Q: Which surface of the target, an HTH hxlR-type domain-containing protein from Bacteroidota, does this nanobody cover?

Target: MATRKSDTVSKQTILALRDAIELLSGKWKFCILNHLRTNGVMRFKDLQEHAKGISPKVLSKELQELEDNLLITRTVNSTKPITVSYSLTEHALESYPVLESLIEFGQKHRDKIKDK

Starting nanobody: QVQLVESGGGLVQVGGSLRLSCVVSGSVSKLELLGWYRQAPGKRREMVADILRSGYAFYAGSVKGRFTISRDNAKKTSYLQMNNVKPEDTGVYYCRLFNPDVYWGQGTQVTVSS

Modelled complex:
């Protein structure tokens, strides 16, 4: 039985949505990406200070996942002592419109709840 | 070594139009986001518009439909076309470059008079 295109969401659309949600989900990923967009290149301790309440173990895991998904670049600097810096990739910058839309909706939602 | 120079600010009547320009000098990379932010007296600096290298643009809700950001990659220039301006648009407008470090211009005053 054929389904009308206008009445259903395609399987490919649903899978794309799920991939984006899984890629960007979690307590800390948007926070980390937003700090890198706002502040530029950051070292591990800078990110930890900005993402208040994150443990080093959790931050390390989140950064590894972001790097594995091509959202950040990890650079080992030839400084004394050696430092490690993190920066956004071009792929991560493409997620910026998504982040801003989520913030906008979140603000509207908070305003609506305050008016109840 | 990267410098951002804004121009085009000034006095504009309510309902009028104004065009801001920002010229970026120095080395730039593929990973650049250009934007316009503003700060009204007594308020925090807020995003007005951002535009990706691809030309994809988005806006604060308060300016959507009235302001347009554009860029000329060859001239290393971004533009903010401000139409139908309101008194609430008064403030200092700052050009911003992300690359992946962050750079700001000195700002240009926009004053909307009734």
């Amino acid at each position: 039985m054929a389904t009308r295109k206008s009445d259903t969401v395609s399987k490919q659309t649903i899978l794309a949505l799920r991939d984006a949600i899984e890629l960007l989900s979690g307590k800390w990923k948007f926070c980390i990406l937003n700090h890198l967009r706002t502040n530029g290149v950051m070292r591990f301790k800078d990110l930890q200070e900005h993402a208040k309440g994150i443990s080093p173990k959790v931050l390390s895991k989140e950064l590894q996942e972001l790097e594995d998904n091509l959202l950040i670049t990890r650079t080992v600097n030839s400084t004394k002592p050696i430092t490690v810096s993190y920066s956004l990739t071009e792929h991560a910058l493409e997620s910026y419109p998504v982040l801003e839309s989520l913030i906008e909706f979140g603000q509207k939602h908070r305003d609506k709840i305050k008016d109840k | 070594q990267v410098q951002l120079v804004e121009s085009g600010g000034g006095l504009v009547q309510v309902g009028g139009s104004l065009r801001l320009s920002c010229v970026v000098s120095g080395s730039v990379s593929k990973l650049e986001l250009l934007g316009w932010y503003r700060q009204a007296p007594g308020k925090r600096r807020e995003m007005v518009a951002d535009i990706l290298r691809s030309g994809y643009a988005f806006y604060a809700g308060s300016v959507k439909g009235r302001f347009t950001i554009s860029r000329d990659n060859a001239k290393k220039t971004s533009y903010l076309q401000m139409n139908n301006v309101k008194p609430e648009d008064t403030g200092v407008y700052y050009c911003r470059l992300f690359n992946p470090d962050v750079y700001w211009g000195q700002g240009t005053q926009v004053t909307v008079s009734s």

A: It covers two neighbouring patches. CDR1 and CDR2 meet a helical face bearing the target's Leu93, Tyr96, Pro97 and Glu100, while CDR3 reaches its Arg37 to Asn39, Ser87 and Leu88. Numbering is sequential along each chain, not an antibody scheme. All structures and binding outcomes here are computed, not measured.

Q: What does leucine in place of Phe98 do in CDR3?

A: It is predicted to improve binding, and becomes part of the parent sequence, the best design so far. Phenylalanine lies against the target's Arg37, Leu88 and Leu93; leucine keeps only Arg37, but the binder's Asp101 gains a hydrogen bond to the target's Val41 backbone. The smaller side chain may let the loop settle closer.

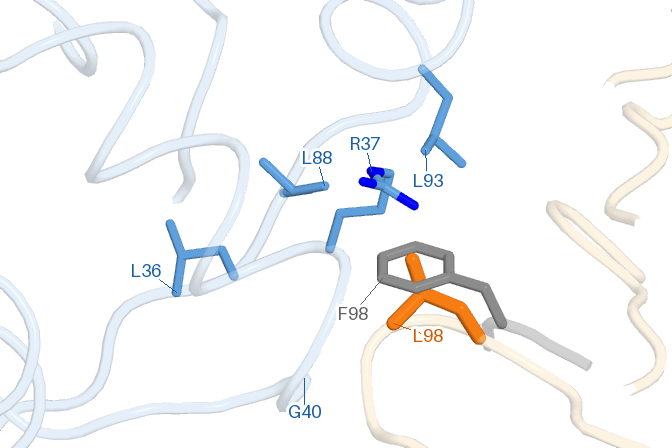
Leucine (orange) in place of Phe98 (gray), with target residues in blue, including Arg37, Leu88 and Leu93. Each close-up shows one of several predicted models, with close polar atoms joined by dashes; the text counts only contacts that most of the models share.

Q: And proline in place of Phe58, in CDR2?

A: The predicted effect is positive, so proline stays. It retains the target's Tyr96 and Glu100 but gives up Pro97. The binder's Leu52 and Tyr56 now also reach Tyr96, and its Glu32 meets the target's Glu90. Perhaps the compact ring lets neighbouring residues draw in.

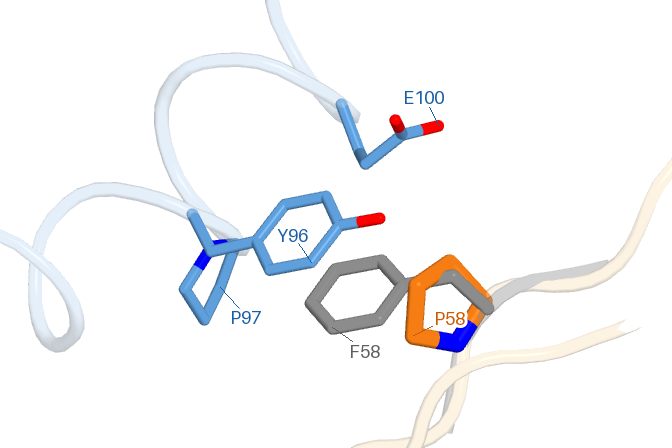
Proline in place of Phe58, with the target's Tyr96, Pro97 and Glu100.

Q: What about valine in place of nearby Tyr56?

A: This mutation is predicted to be neutral, and is not kept. Tyrosine spans the target's Tyr96, Pro97 and Glu100, whereas valine touches only Pro97. The ring's extra reach seems to add little.

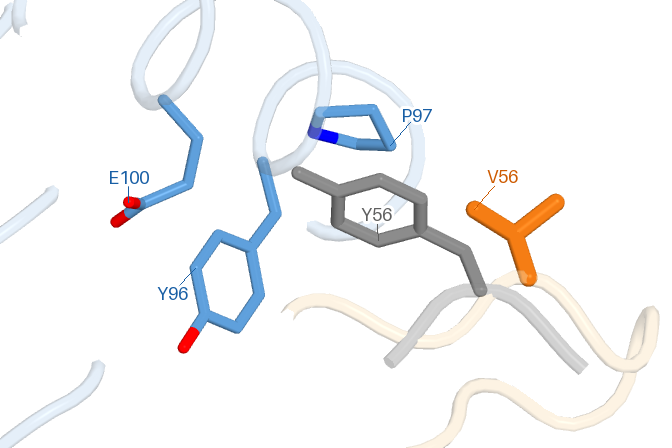
Valine in place of Tyr56, with the target's Tyr96, Pro97 and Glu100.

Q: How does arginine in place of Leu98 fare?

A: It scores far below the parent sequence. Leucine rests on the target's Arg37, but this variant cannot be placed reliably, so its contacts are unknown. A long, charged side chain beside another arginine is a plausible cause.

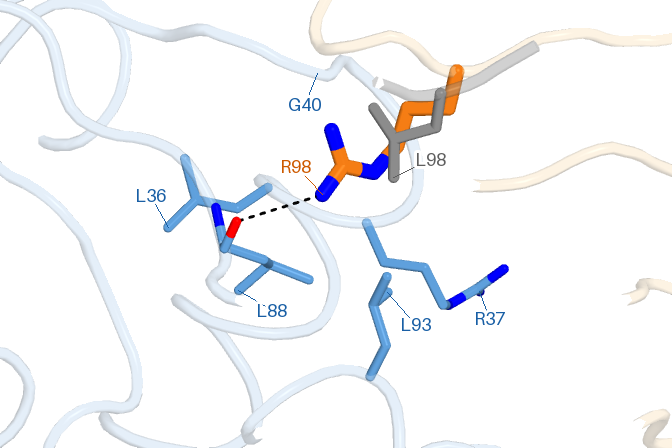
Arginine in place of Leu98, with the target's Arg37, Leu88 and Leu93.

Q: And methionine in place of Val102, in CDR3?

A: That brings a predicted loss, so valine remains. Both touch the target's Asn39, but the binder's Arg96 stops packing against the target's Thr38, and the hydrogen bond from the binder's Asp101 disappears. The longer chain may nudge the loop aside.

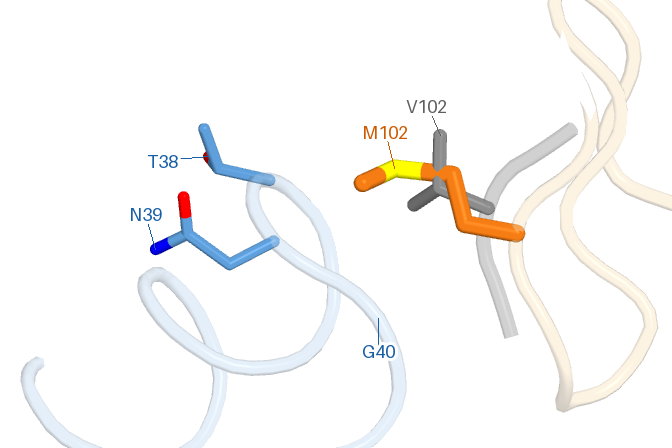
Methionine in place of Val102, with the target's Thr38, Asn39 and Gly40.

Q: What happens with isoleucine in place of Leu52, in CDR2?

A: Predicted binding is essentially unchanged, and leucine stays. Leucine sits against the target's Tyr96, while isoleucine only grazes Leu93, Glu94 and Tyr96. A snug fit here appears dispensable.

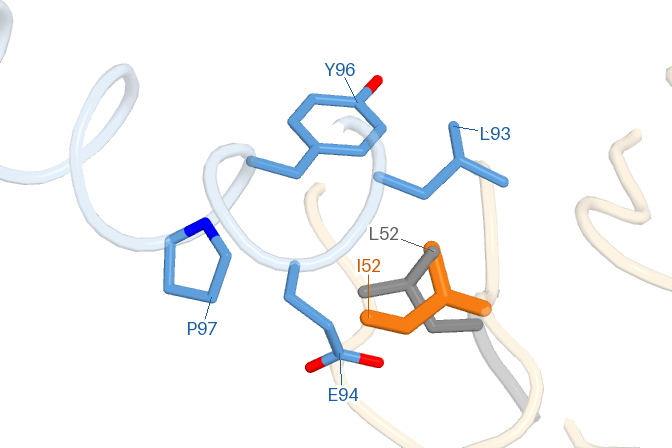
Isoleucine in place of Leu52, with the target's Leu93, Glu94, Tyr96 and Pro97.

Q: What about asparagine in place of Tyr56?

A: It scores level with the parent sequence, which stands. Like valine, it keeps only the target's Pro97. Elsewhere, a salt bridge forms between the binder's Lys64 and the target's Glu104, while one between the binder's Asp50 and the target's Arg37 goes. Position 56 seems to accept polar and nonpolar residues alike.

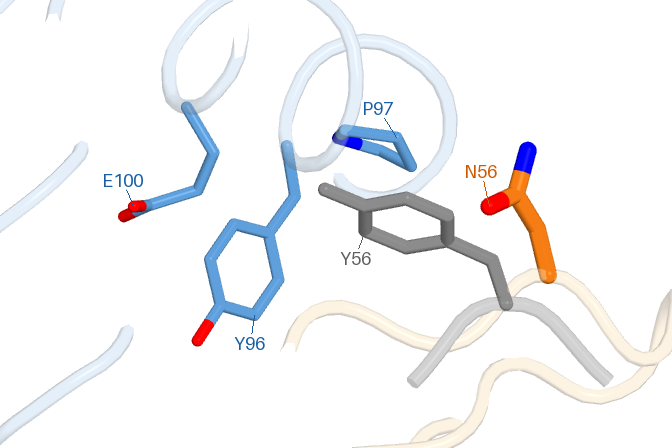
Asparagine in place of Tyr56, with the target's Tyr96, Pro97 and Glu100.

Q: And tryptophan in place of Glu32, in CDR1?

A: This is predicted to be beneficial, and joins the parent sequence. Glutamate touches the target's Leu93 and Glu90, putting two negative charges close together. Tryptophan keeps both contacts, adds Thr89 and donates a hydrogen bond to Glu90. The binder's Leu98 also reaches Leu93, though its Asp50 loses the salt bridge. Relieved repulsion and broader packing may both contribute.

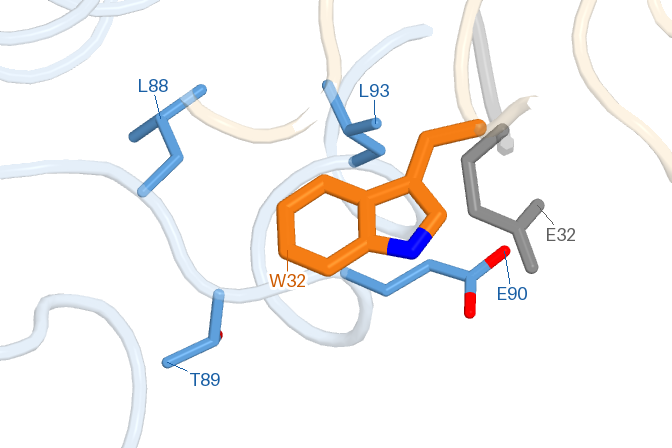
Tryptophan in place of Glu32, with the target's Thr89, Glu90 and Leu93.

Q: What does phenylalanine in place of Leu33 do, next door?

A: It causes a large predicted loss and is discarded. Both side chains touch the target's Arg37, Leu93 and Tyr96, but the nanobody shifts. Despite new contacts elsewhere, the binder's Asp50 loses its hydrogen bond and packing with Tyr96, and its Trp32 leaves the target's Thr89. The ring is probably too bulky for this central spot.

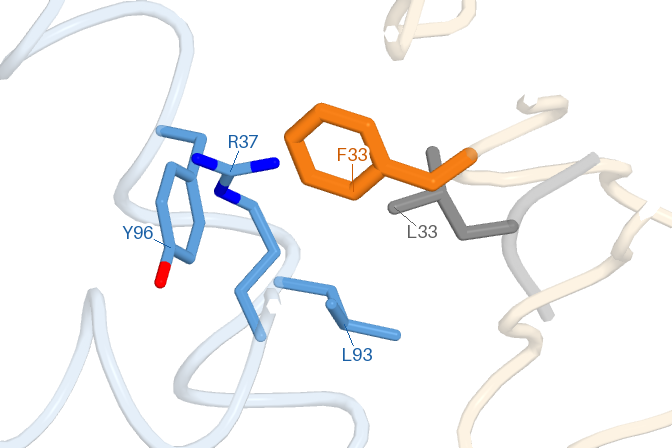
Phenylalanine in place of Leu33, with the target's Arg37, Leu93 and Tyr96.

Q: How about isoleucine in place of Asp101, in CDR3?

A: The predicted effect is neutral, so aspartate remains. Isoleucine cannot make aspartate's hydrogen bond to the target's Val41 backbone and merely brushes that residue. The bond evidently matters little on its own.

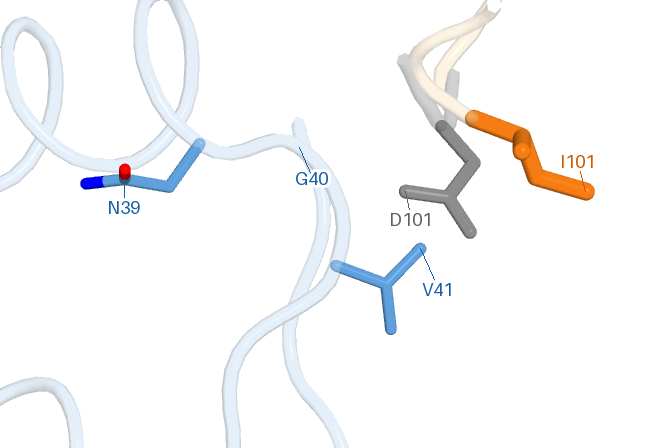
Isoleucine in place of Asp101, with the target's Asn39, Gly40 and Val41.

Q: And leucine in place of Val102?

A: There is no clear predicted change, and valine is retained. Leucine likewise touches the target's Asn39. The binder's Asp101 lets go of the target's Val41, while its Lys30 gains a salt bridge to the target's Glu90. Unlike methionine, leucine preserves the packing on the target's Thr38, which may explain the difference.

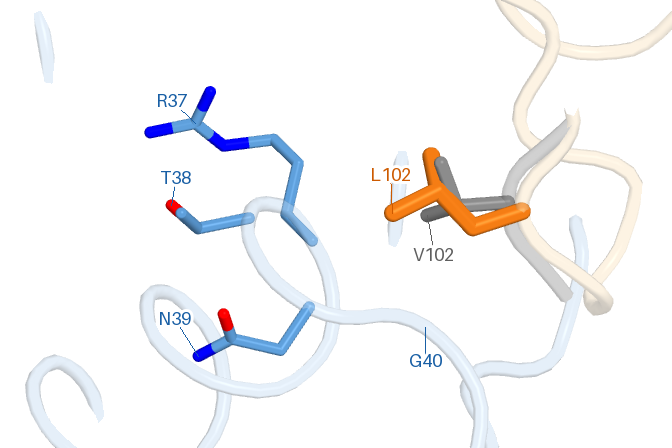
Leucine in place of Val102, with the target's Arg37 to Gly40.

Q: What about isoleucine in place of Leu98?

A: It is predicted to impair binding, so leucine stays. Leucine spans the target's Arg37 and Leu93; isoleucine reaches only Arg37. The binder's Asp101 loses its hydrogen bond, though its Asp50 regains the salt bridge. Branching next to the backbone may fit this site less well.

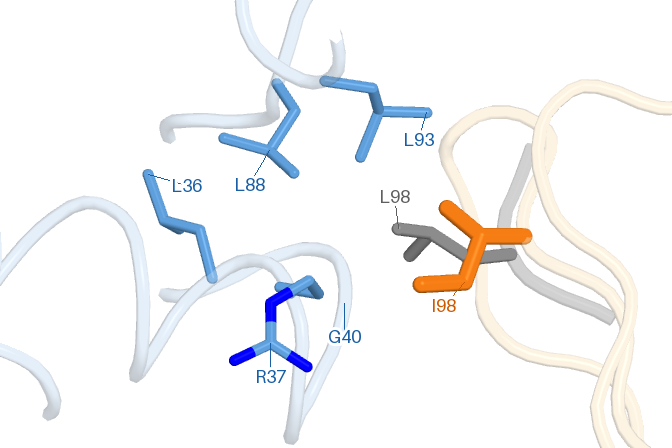
Isoleucine in place of Leu98, with the target's Arg37, Leu88 and Leu93.

Q: How does valine in place of Trp32 fare?

A: The variant scores below the parent sequence and is dropped. Valine touches the target's Glu90, but loses the hydrogen bond to it and the contacts with Thr89 and Leu93. This suggests that tryptophan does more than remove a negative charge.

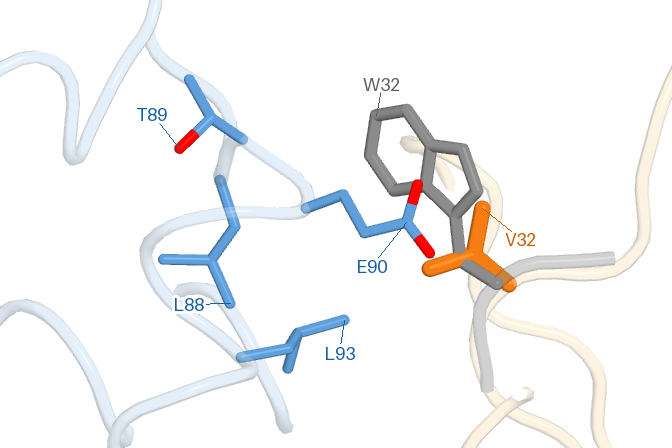
Valine in place of Trp32, with the target's Thr89, Glu90 and Leu93.

Q: And serine in place of Asp50, in CDR2?

A: The predicted effect is strongly negative, so aspartate stays. Aspartate packs against the target's Tyr96 and hydrogen-bonds to it, whereas serine makes no lasting contact with the target. Shorter and uncharged, it probably cannot anchor that tyrosine.

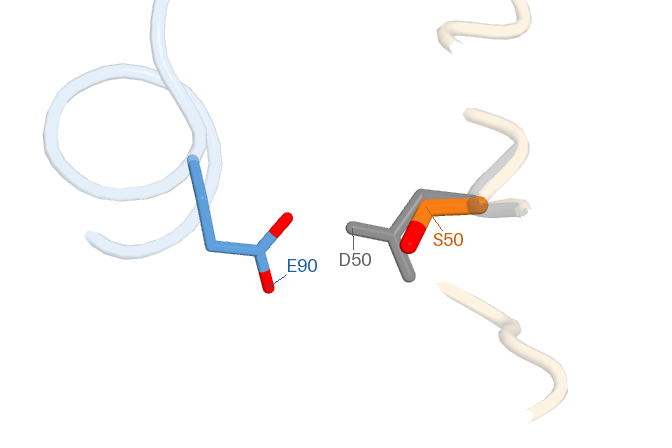
Serine in place of Asp50, with the old binder laid onto the new pose and the target's Glu90 drawn.

Q: What happens with glycine in place of Asp101?

A: Predicted binding holds steady, and the parent sequence stands. Glycine loses the hydrogen bond and only skims the target's Gly40 and Val41. As with isoleucine, the aspartate side chain seems optional.

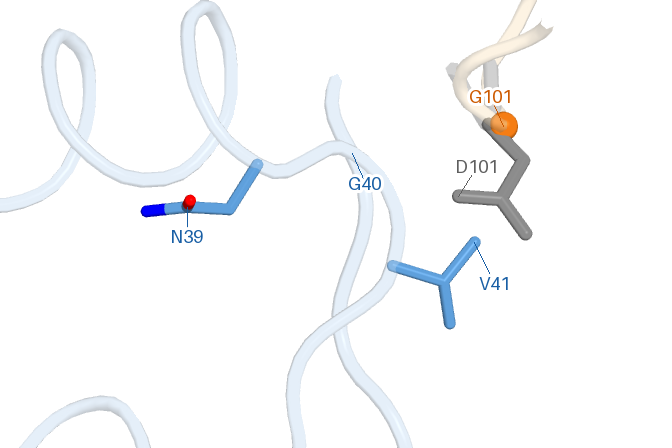
Glycine in place of Asp101, with the target's Asn39, Gly40 and Val41.

Q: What about histidine in place of Trp32?

A: The result is a predicted loss, so tryptophan remains. Histidine touches only the target's Glu90, without the hydrogen bond, and the binder's Leu98 slips off the target's Leu93. A single ring seems too small to cover this patch.

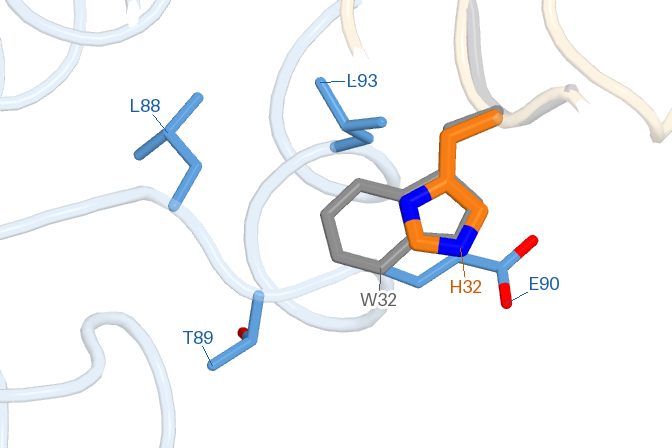
Histidine in place of Trp32, with the target's Thr89, Glu90 and Leu93.

Q: And glutamate in place of Leu98?

A: It is predicted to be highly deleterious and is not kept. Glutamate touches the target's Arg37 without forming a salt bridge, and loses Leu93. Packing on the target's Thr38 and Val41 also goes. Since arginine fares badly too, this site probably disfavors charge of either sign.

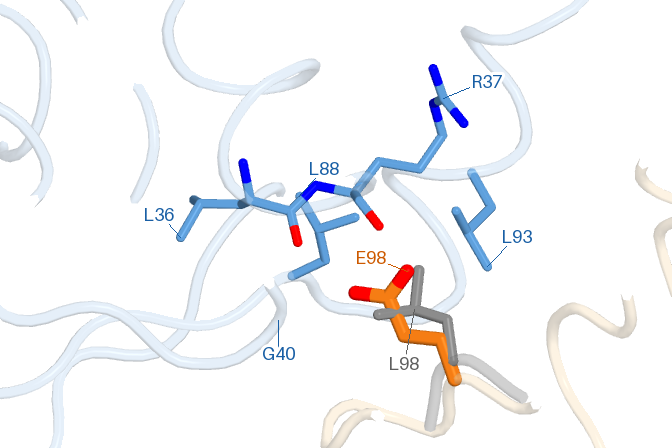
Glutamate in place of Leu98, with the target's Arg37, Leu88 and Leu93.

Q: Which design is best overall?

A: The one with Trp32, Pro58 and Leu98, which scores far above the start and has a confidently predicted interface.

Final nanobody: QVQLVESGGGLVQVGGSLRLSCVVSGSVSKLWLLGWYRQAPGKRREMVADILRSGYAPYAGSVKGRFTISRDNAKKTSYLQMNNVKPEDTGVYYCRLLNPDVYWGQGTQVTVSS

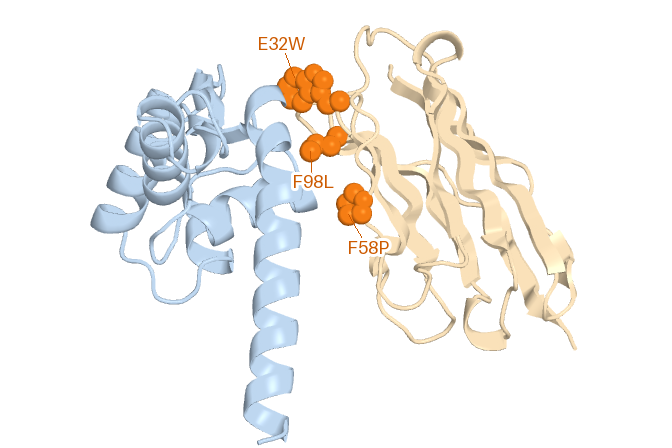
The final complex, with the target pale blue, the binder pale orange and the changed side chains as orange spheres.

Q: What does this target want from a binder?

A: The predictions favor leucine at binder positions 33 and 98, against the target's Arg37 and Leu93, and aspartate at 50 to hydrogen-bond with its Tyr96. They favor tryptophan at 32, covering the target's Thr89, Glu90 and Leu93, and proline over phenylalanine at 58. The binder's Arg96 bonds to the backbone of the target's Arg37 and Thr38, and its Arg53 pairs with Glu90, but neither is varied here.

Binder positions 52, 56 and 101 tolerate the mutations tried, and 102 takes valine or leucine. The predictions argue most strongly against charge at 98, phenylalanine at 33 and serine at 50, and also against phenylalanine or isoleucine at 98, smaller residues at 32 and methionine at 102.